The target is a PepSY domain-containing protein from Pseudomonadota.

Target sequence: MTLLALSFGAFASTYDGECTNQPQSKWMSPADVKAKFETQGYSVGKVKTGGSCYEVYAKDKNGKKVELFVNPVDASVVGRAGKK

Starting binder: QNQLQQYKDFLDEMQMVLWDDGAYNEIRRMGVSPQQMRDVIRYLYQDLRELQQNGGDEDSIRYTRNPIRKGRRILRRLQQQ

Predicted starting complex, target first:
């Protein structure tokens, strides 16, 4: 099998900025990130890895759907993907 | 590049649409085709596999499995049109 088959992995979200240069061994667990956002009033659905970022899919305290790009080391928000 | 970004934005939006009640009615209003729904389901299966391989938490896995189940049900309904 050739390495050309890797082209199908390109369906990940395309946040083309960096969230961190720290190795994954220094990252918070997805569960800890979820808990941190929930203490801030988010209802978190999914935390997934996207390059050097976590992608957090959630609803804010008003029930509005949000997608956040998050630094996995400290759970800081680096960017937002808005519907509009 | 912009076309790929727009399609990925659509795929991300669709998983959130499938998360909520009333997903079928919203998908019909959006004009989502059976092929687009198949693409959404494939996208979510990729996410599910990555979560399972990378130690994703149980809530994230459930958040992905539920929309897959709903998406497959909606796809069947769309194909009956």
């Amino acid at each position: 099998m050739t390495l050309l088959a890797l082209s199908f992995g390109a369906f990940a979200s395309t946040y083309d900025g960096e969230c961190t240069n720290q190795p994954q061994s220094k990252w918070m667990s997805p569960a800890d990130v979820k808990a941190k956002f929930e203490t801030q009033g988010y209802s978190v659905g999914k935390v997934k890895t996207g390059g050097s970022c976590y992608e957090v899919y959630a609803k804010d305290k008003n029930g509005k759907k949000v997608e956040l790009f998050v630094n996995p080391v400290d759970a800081s928000v680096v960017g937002r993907a808005g519907k509009k | 590049q912009n076309q790929l970004q727009q399609y990925k934005d659509f795929l991300d939006e669709m998983q959130m649409v499938l998360w909520d009640d009333g997903a079928y009615n919203e998908i019909r209003r959006m004009g989502v085709s059976p092929q687009q729904m198949r693409d959404v389901i494939r996208y979510l299966y990729q996410d599910l596999r990555e979560l399972q391989q990378n130690g994703g938490d149980e809530d994230s896995i459930r958040y992905t499995r539920n929309p897959i189940r709903k998406g497959r049900r909606i796809l069947r309904r769309l194909q009956q049109q």

All structures and binding effects here are model predictions, so experiments might show something different.

## Design 1: V17I

Binder V17, in helix 1, only grazes target K65. True or false: relative to the starting binder, the first parent sequence, V17I would favor binding.

Result: False; predicted binding is essentially unaffected. I17 also just grazes K65, so its extra methyl group seems to find little to do. The parent sequence stays.

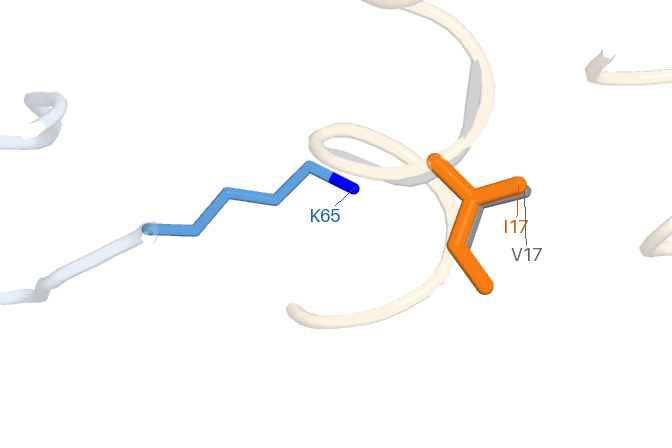
V17I beside target K65, with the old binder overlaid on the new pose, the old side chain gray, the new one orange and target residues blue. Dashes in these pictures mark polar contacts in a single prediction; only those that persist from model to model count as bonds in the text.

## Design 2: K8A

Binder K8, in helix 1, has no lasting contact with the target. Does K8A improve complementarity at the interface?

Result: No, predicted binding is about the same. A8 also stays clear of the target, suggesting that the lysine contributes little. The mutation is not kept.

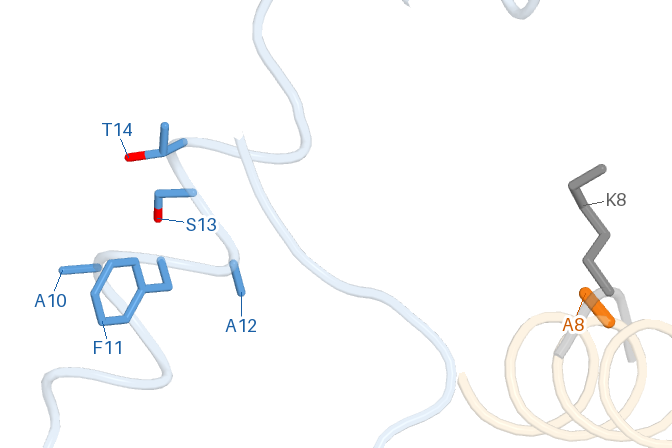
K8A with target residues A10 through T14.

## Design 3: L11K/W19V

In binder helix 1, L11 makes no steady target contact, while W19 rests against target G45, A58 and K59. How does L11K/W19V bind compared with the parent sequence?

Result: It is predicted to bind more weakly and is dropped. No reliable binding arrangement emerges. Valine probably cannot cover the surface that tryptophan did, but L11K may share the blame.

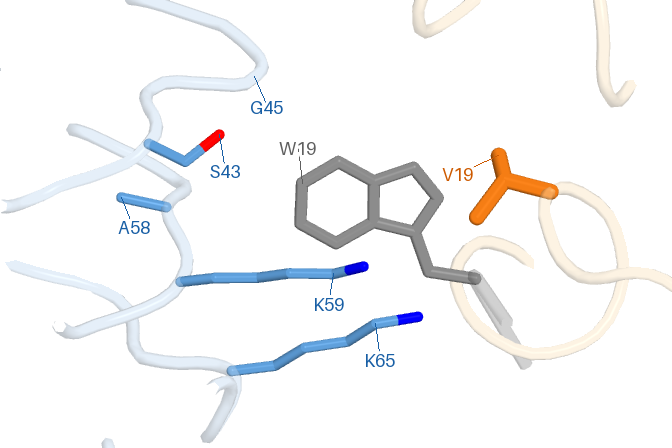
W19V with target G45, A58 and K59.

## Design 4: Q15D/W19M

Binder Q15, in helix 1, hydrogen-bonds to target K46 and leans on target Y57, while binder W19 covers target G45, A58 and K59. What's the binding verdict on Q15D/W19M?

Result: Unfavorable, with weaker predicted binding, so the parent sequence stays. The binder's placement is uncertain. Aspartate is shorter than glutamine and methionine lacks a flat ring, and either difference could matter.

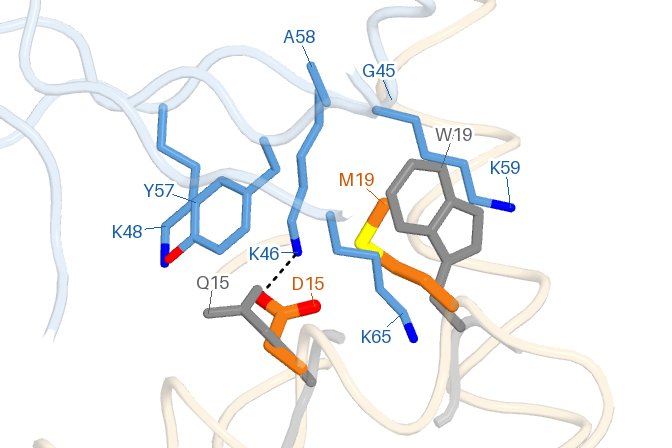
Q15D/W19M with target G45, K46, Y57, A58 and K59.

## Design 5: Q36D/Y63W

Binder Q36, in helix 3, sits away from the interface, and binder Y63, in helix 4, lies against target G45 and K46. Is Q36D/Y63W likely to harm binding?

Result: No, it is predicted to help and becomes the parent sequence. D36 makes no steady contact, while W63 keeps the tyrosine's partners. A larger ring may better cover the backbone exposed at glycine, though neither mutation is tested alone.

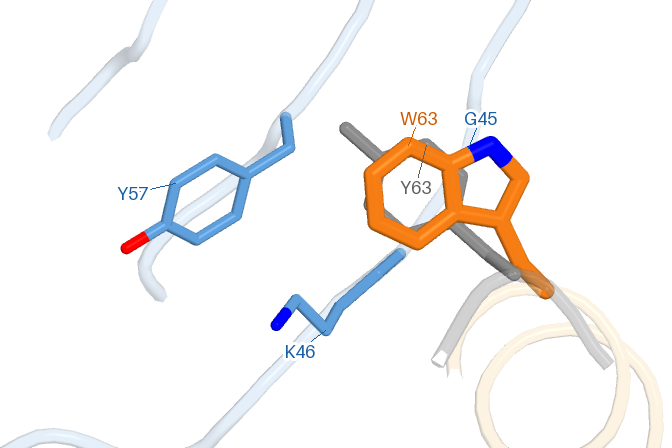
Y63W with target G45, K46 and Y57.

## Design 6: E13W

Binder E13, in helix 1, has no regular partner on the target. Does E13W improve or worsen binding?

Result: It greatly improves predicted binding and is carried forward. W13 settles against target F11 and K65, the binder shifts, and binder D12 comes to rest on target Y57. The indole likely buries nonpolar surface on the phenyl ring and the lysine's hydrocarbon stem, which suits glutamate poorly.

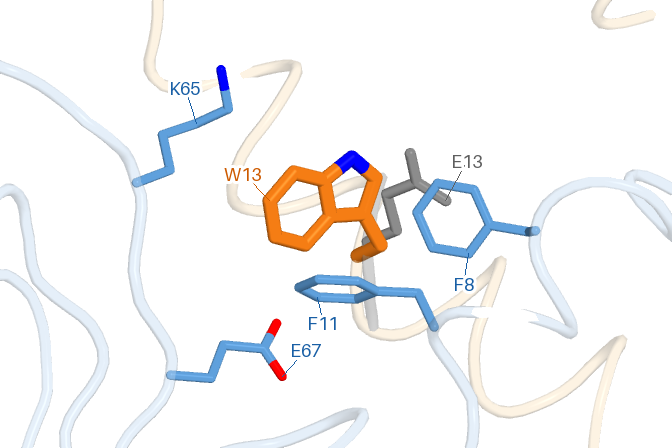
E13W with target F8, F11, K65 and E67, the old binder overlaid on the new pose.

## Design 7: W13E/S60L

Binder W13 touches target F11 and K65. Binder S60, in helix 4, sits against target K46 and hydrogen-bonds to the backbone of target V47. True or false: W13E/S60L would favor binding.

Result: False; predicted binding is far weaker, and the pair is discarded. The binder finds no dependable position. Undoing the previous gain probably costs much, and leucine lacks serine's hydroxyl, but their shares cannot be separated.

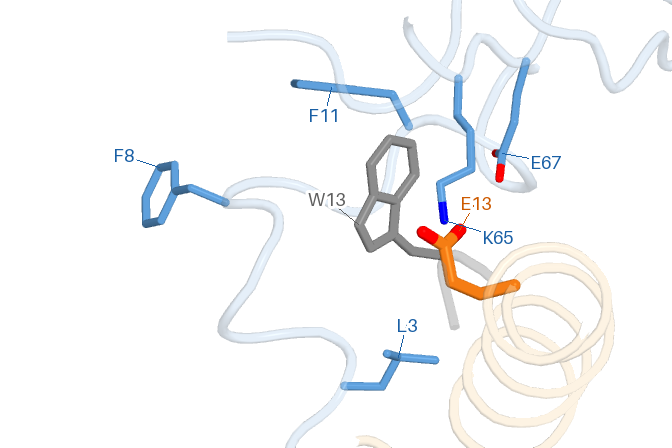
W13E with target F8, F11, K65 and E67.

## Design 8: D47E

Binder D47, in helix 3, forms salt bridges with target K46 and K48. Does D47E improve complementarity?

Result: No, predicted binding worsens sharply, and the parent sequence stays. E47 only brushes K46, and the binder shifts so that its D12 pairs with both lysines instead. Binder Q15 loses target Y57, and binder W19 loses target A58. In this sequence, the longer acid seems to upset the docking geometry despite having the same charge.

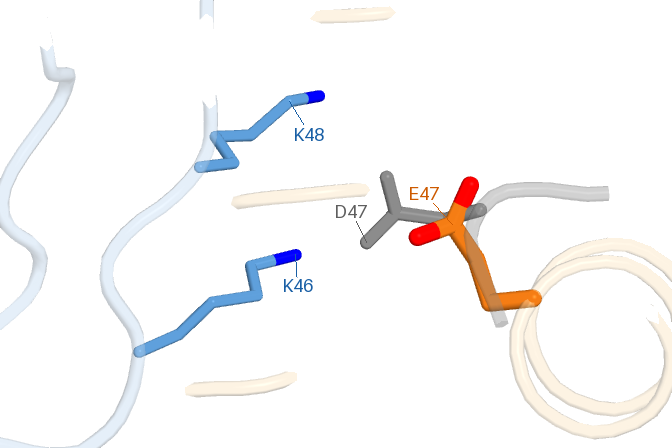
D47E with target K46 and K48.

## Design 9: M16Y/D47E/G71A

Binder M16, in helix 1, lies against target Y57 and K65, and binder D47 pairs with target K46 and K48. Binder G71, in helix 4, makes no steady contact. How does M16Y/D47E/G71A bind compared with the parent sequence?

Result: It is predicted to bind more tightly, and all three mutations are kept. Y16 retains methionine's partners and adds a hydrogen bond to the backbone of target V66. E47 now holds both salt bridges, while A71 stays off the target. Binder W13 also reaches target K84, and binder W63 meets target Y57 as binder Q15 leaves it.

Tyrosine may anchor the pose and alanine may steady its helix, but neither is isolated. The effect of D47E evidently depends on the mutations around it.

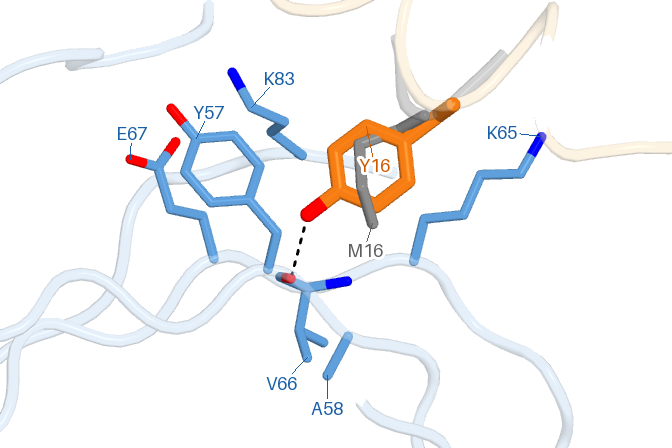
M16Y with target Y57, A58, K65, V66 and E67.

## Design 10: Q6S

Binder Q6, early in helix 1, makes glancing contact with target L3. What's the binding verdict on Q6S?

Result: Indifferent, with no real predicted change. S6 does not reach the target, and binder W13 slips off target K84, so both lost contacts appear dispensable. The parent sequence stays.

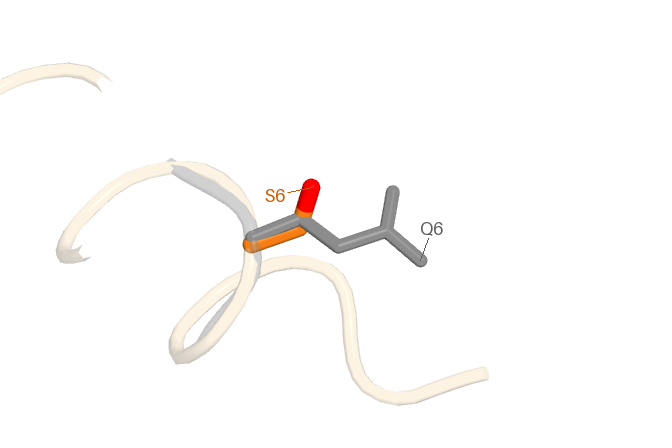
Q6S, with the old binder overlaid on the new pose and no target residue near enough to draw.

## Design 11: F10L

Binder F10, in helix 1, has no persistent target contact. Is F10L likely to harm binding?

Result: Yes, it is predicted to be very harmful and is dropped. No clear binding arrangement remains. Direct contacts do not explain this; the ring may support the binder's own fold.

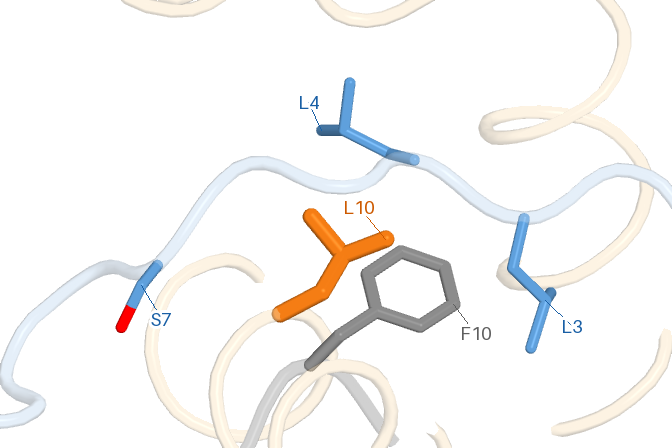
F10L with target L3, L4 and S7.

## Design 12: W19Y

Binder W19 spans target G45, A58 and K59. Does W19Y improve or worsen binding?

Result: It greatly worsens predicted binding and is not kept. Y19 holds no steady contact, the binder moves, and binder D20 loses its salt bridge to target K59. Aromatic character alone seems insufficient. The small glycine and alanine probably leave a space that needs tryptophan's broad double ring.

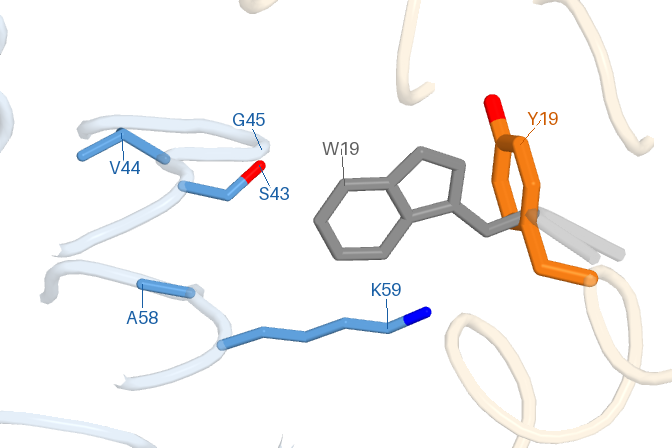
W19Y with target S43, V44, G45, A58 and K59.

## Design 13: W13K

In the current parent sequence, binder W13 nestles among target K65, K83 and K84. True or false: W13K would favor binding.

Result: False; predicted binding falls steeply, so W13 stays. K13 merely skims K84, and the binder shifts, bringing its D57 against target A31. Like the original glutamate, lysine offers no broad nonpolar face, and its charge may also be repelled by the target's lysines.

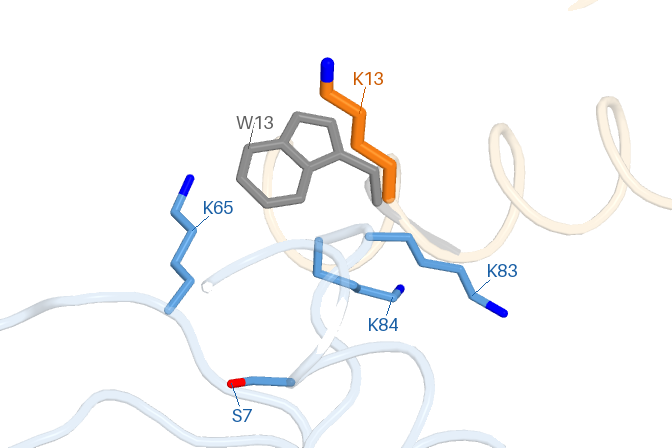
W13K with target K65, K83 and K84.

## Design 14: P67L

Binder P67 lies within helix 4 and makes no steady target contact. Does P67L improve complementarity?

Result: Yes, predicted binding improves, and this becomes the parent sequence. L67 also stays off the target. Binder E47 now rests on target K48 and binder D57 on target A31, while binder W13 and W63 lose target K84 and Y57, respectively. Proline interrupts helical hydrogen bonding, so replacing it may let helix 4 position its neighbors better.

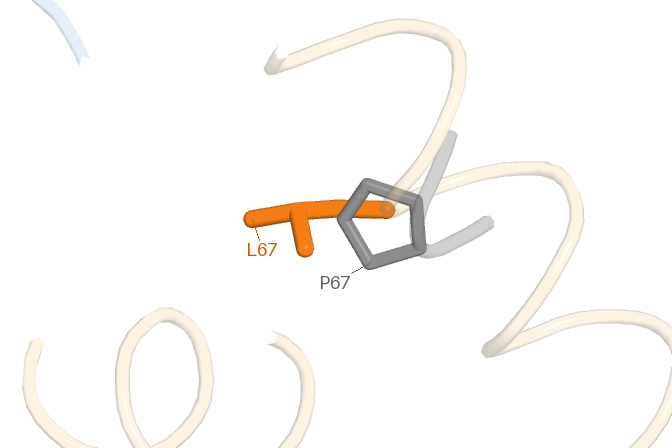
P67L, with no target residue near enough to draw.

## Design 15: S60H

Binder S60 tucks against target K46 and hydrogen-bonds to the backbone of target V47. How does S60H bind compared with the parent sequence?

Result: It is predicted to bind far more weakly and is dropped. H60 touches target K46 and K48 but loses the backbone bond. The binder shifts, and its E47 parts from K48. The site probably needs a small hydrogen-bonding side chain, which would also fit the outcome of the pair containing S60L.

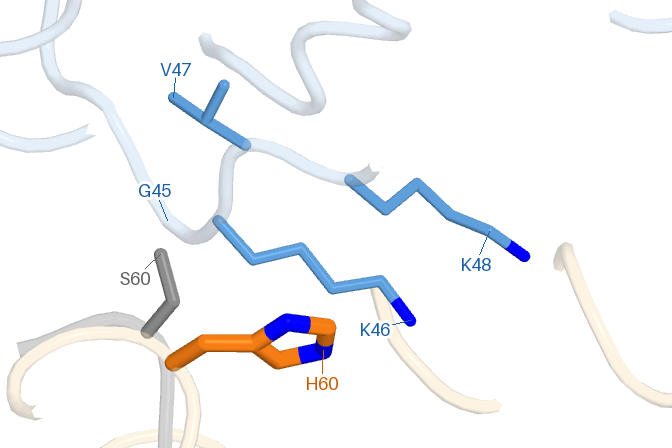
S60H with target G45, K46, V47 and K48.

## Design 16: D12F

Binder D12, in helix 1, touches and hydrogen-bonds to target Y57, but lies near the like charge of target E67. What's the binding verdict on D12F?

Result: Unfavorable, with weaker predicted binding, so D12 stays. F12 lies against Y57 and E67, and binder F10 and Q15 gain contact with target L4 and Y57, respectively. The lost hydrogen bond seems to outweigh both the added packing and the relief from repulsion.

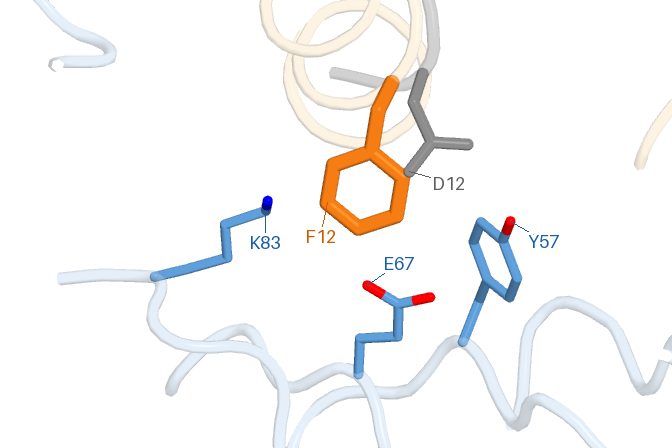
D12F with target Y57, E67 and K83.

## Design 17: D9N

Binder D9, in helix 1, lightly touches target A12. Is D9N likely to harm binding?

Result: No, it is predicted to be neutral. N9 sits more fully against A12, but neither that contact nor the charge appears important. The parent sequence stays.

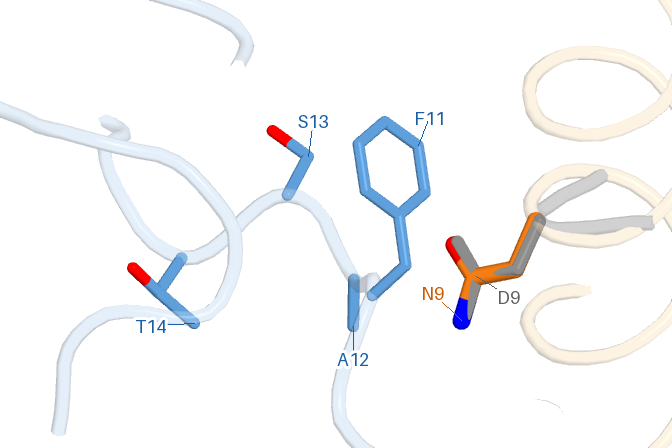
D9N with target F11, A12, S13 and T14.

## Design 18: D20E

Binder D20, in the loop after helix 1, forms salt bridges with target K59 and K65. Does D20E improve or worsen binding?

Result: It worsens predicted binding and is not kept. E20 retains both bridges and also leans on K65, while binder E47 loses its packing against target K48. The contacts offer no clear explanation, though a longer, more flexible acid may cost more to hold in place.

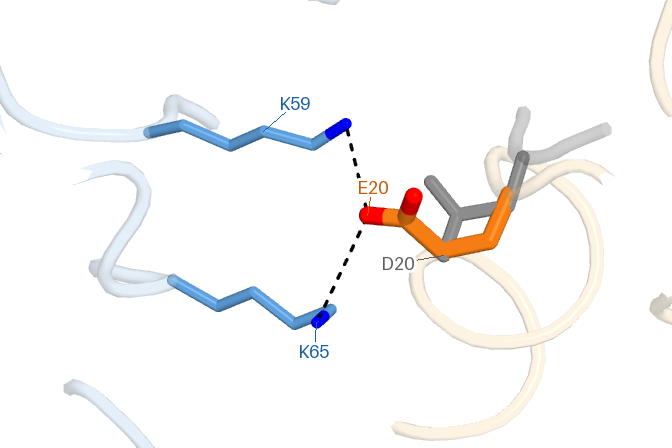
D20E with target K59 and K65.

## Design 19: W19L/S60E

Binder W19 now covers target V44, G45, A58 and K59, while binder S60 touches target K46 and bonds to the target's V47 backbone. True or false: W19L/S60E would favor binding.

Result: False; predicted binding is much weaker, and the pair is discarded. The binder cannot be placed with confidence. Both positions have proved sensitive on their own, so losing the indole, the small hydroxyl side chain or both could be responsible.

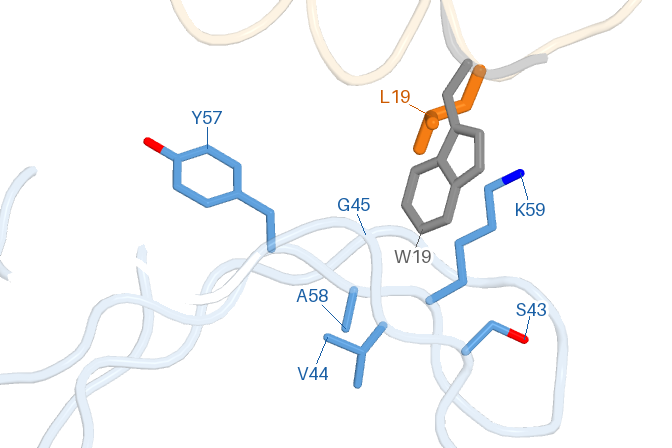
W19L with target V44, G45, A58 and K59, the variant overlaid on the earlier design's pose.

## What the target wants

Design 14 is the best overall, carrying E13W/M16Y/Q36D/D47E/Y63W/P67L/G71A. It has a confidently modelled interface and is predicted to bind far better than the starting binder.

Final binder: QNQLQQYKDFLDWMQYVLWDDGAYNEIRRMGVSPQDMRDVIRYLYQELRELQQNGGDEDSIRWTRNLIRKARRILRRLQQQ

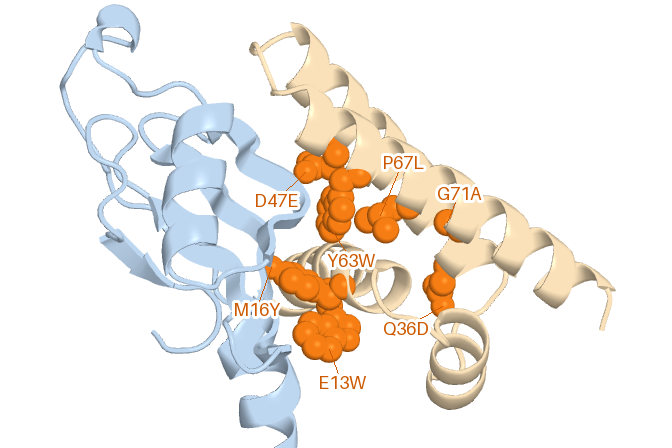
The final complex, with the target pale blue, the binder pale orange and side chains that differ from the start as orange spheres.

The predictions favor large aromatic side chains against the target's strands and nearby helix. The clearest cases are binder W13, on target F11 and K65, and binder W19, across target V44, G45, A58 and K59. Binder Y16, which bonds to the target backbone at A58 and V66, and binder W63, over target G45 and K46, fit the pattern, although both arrived with other mutations.

Around these rings, the modelled interface pairs acids with lysines: binder D20 with target K59 and K65, binder E47 with target K46 and K48, and binder D59 with target K34. Length matters, as aspartate is preferred at binder position 20 and glutamate succeeds at 47 only with accompanying mutations. The predictions also favor short hydrogen-bonding residues at binder positions 12 and 60, facing target Y57 and the target's V47 backbone.

Away from direct contact, they favor keeping binder F10 and having leucine rather than proline at binder position 67, while the mutations tried at 6, 8, 9 and 17 matter little. In the binder, they argue against charge at position 13, anything smaller than tryptophan at 19, bulk at 60, and trading the hydrogen bond at 12 for nonpolar contact.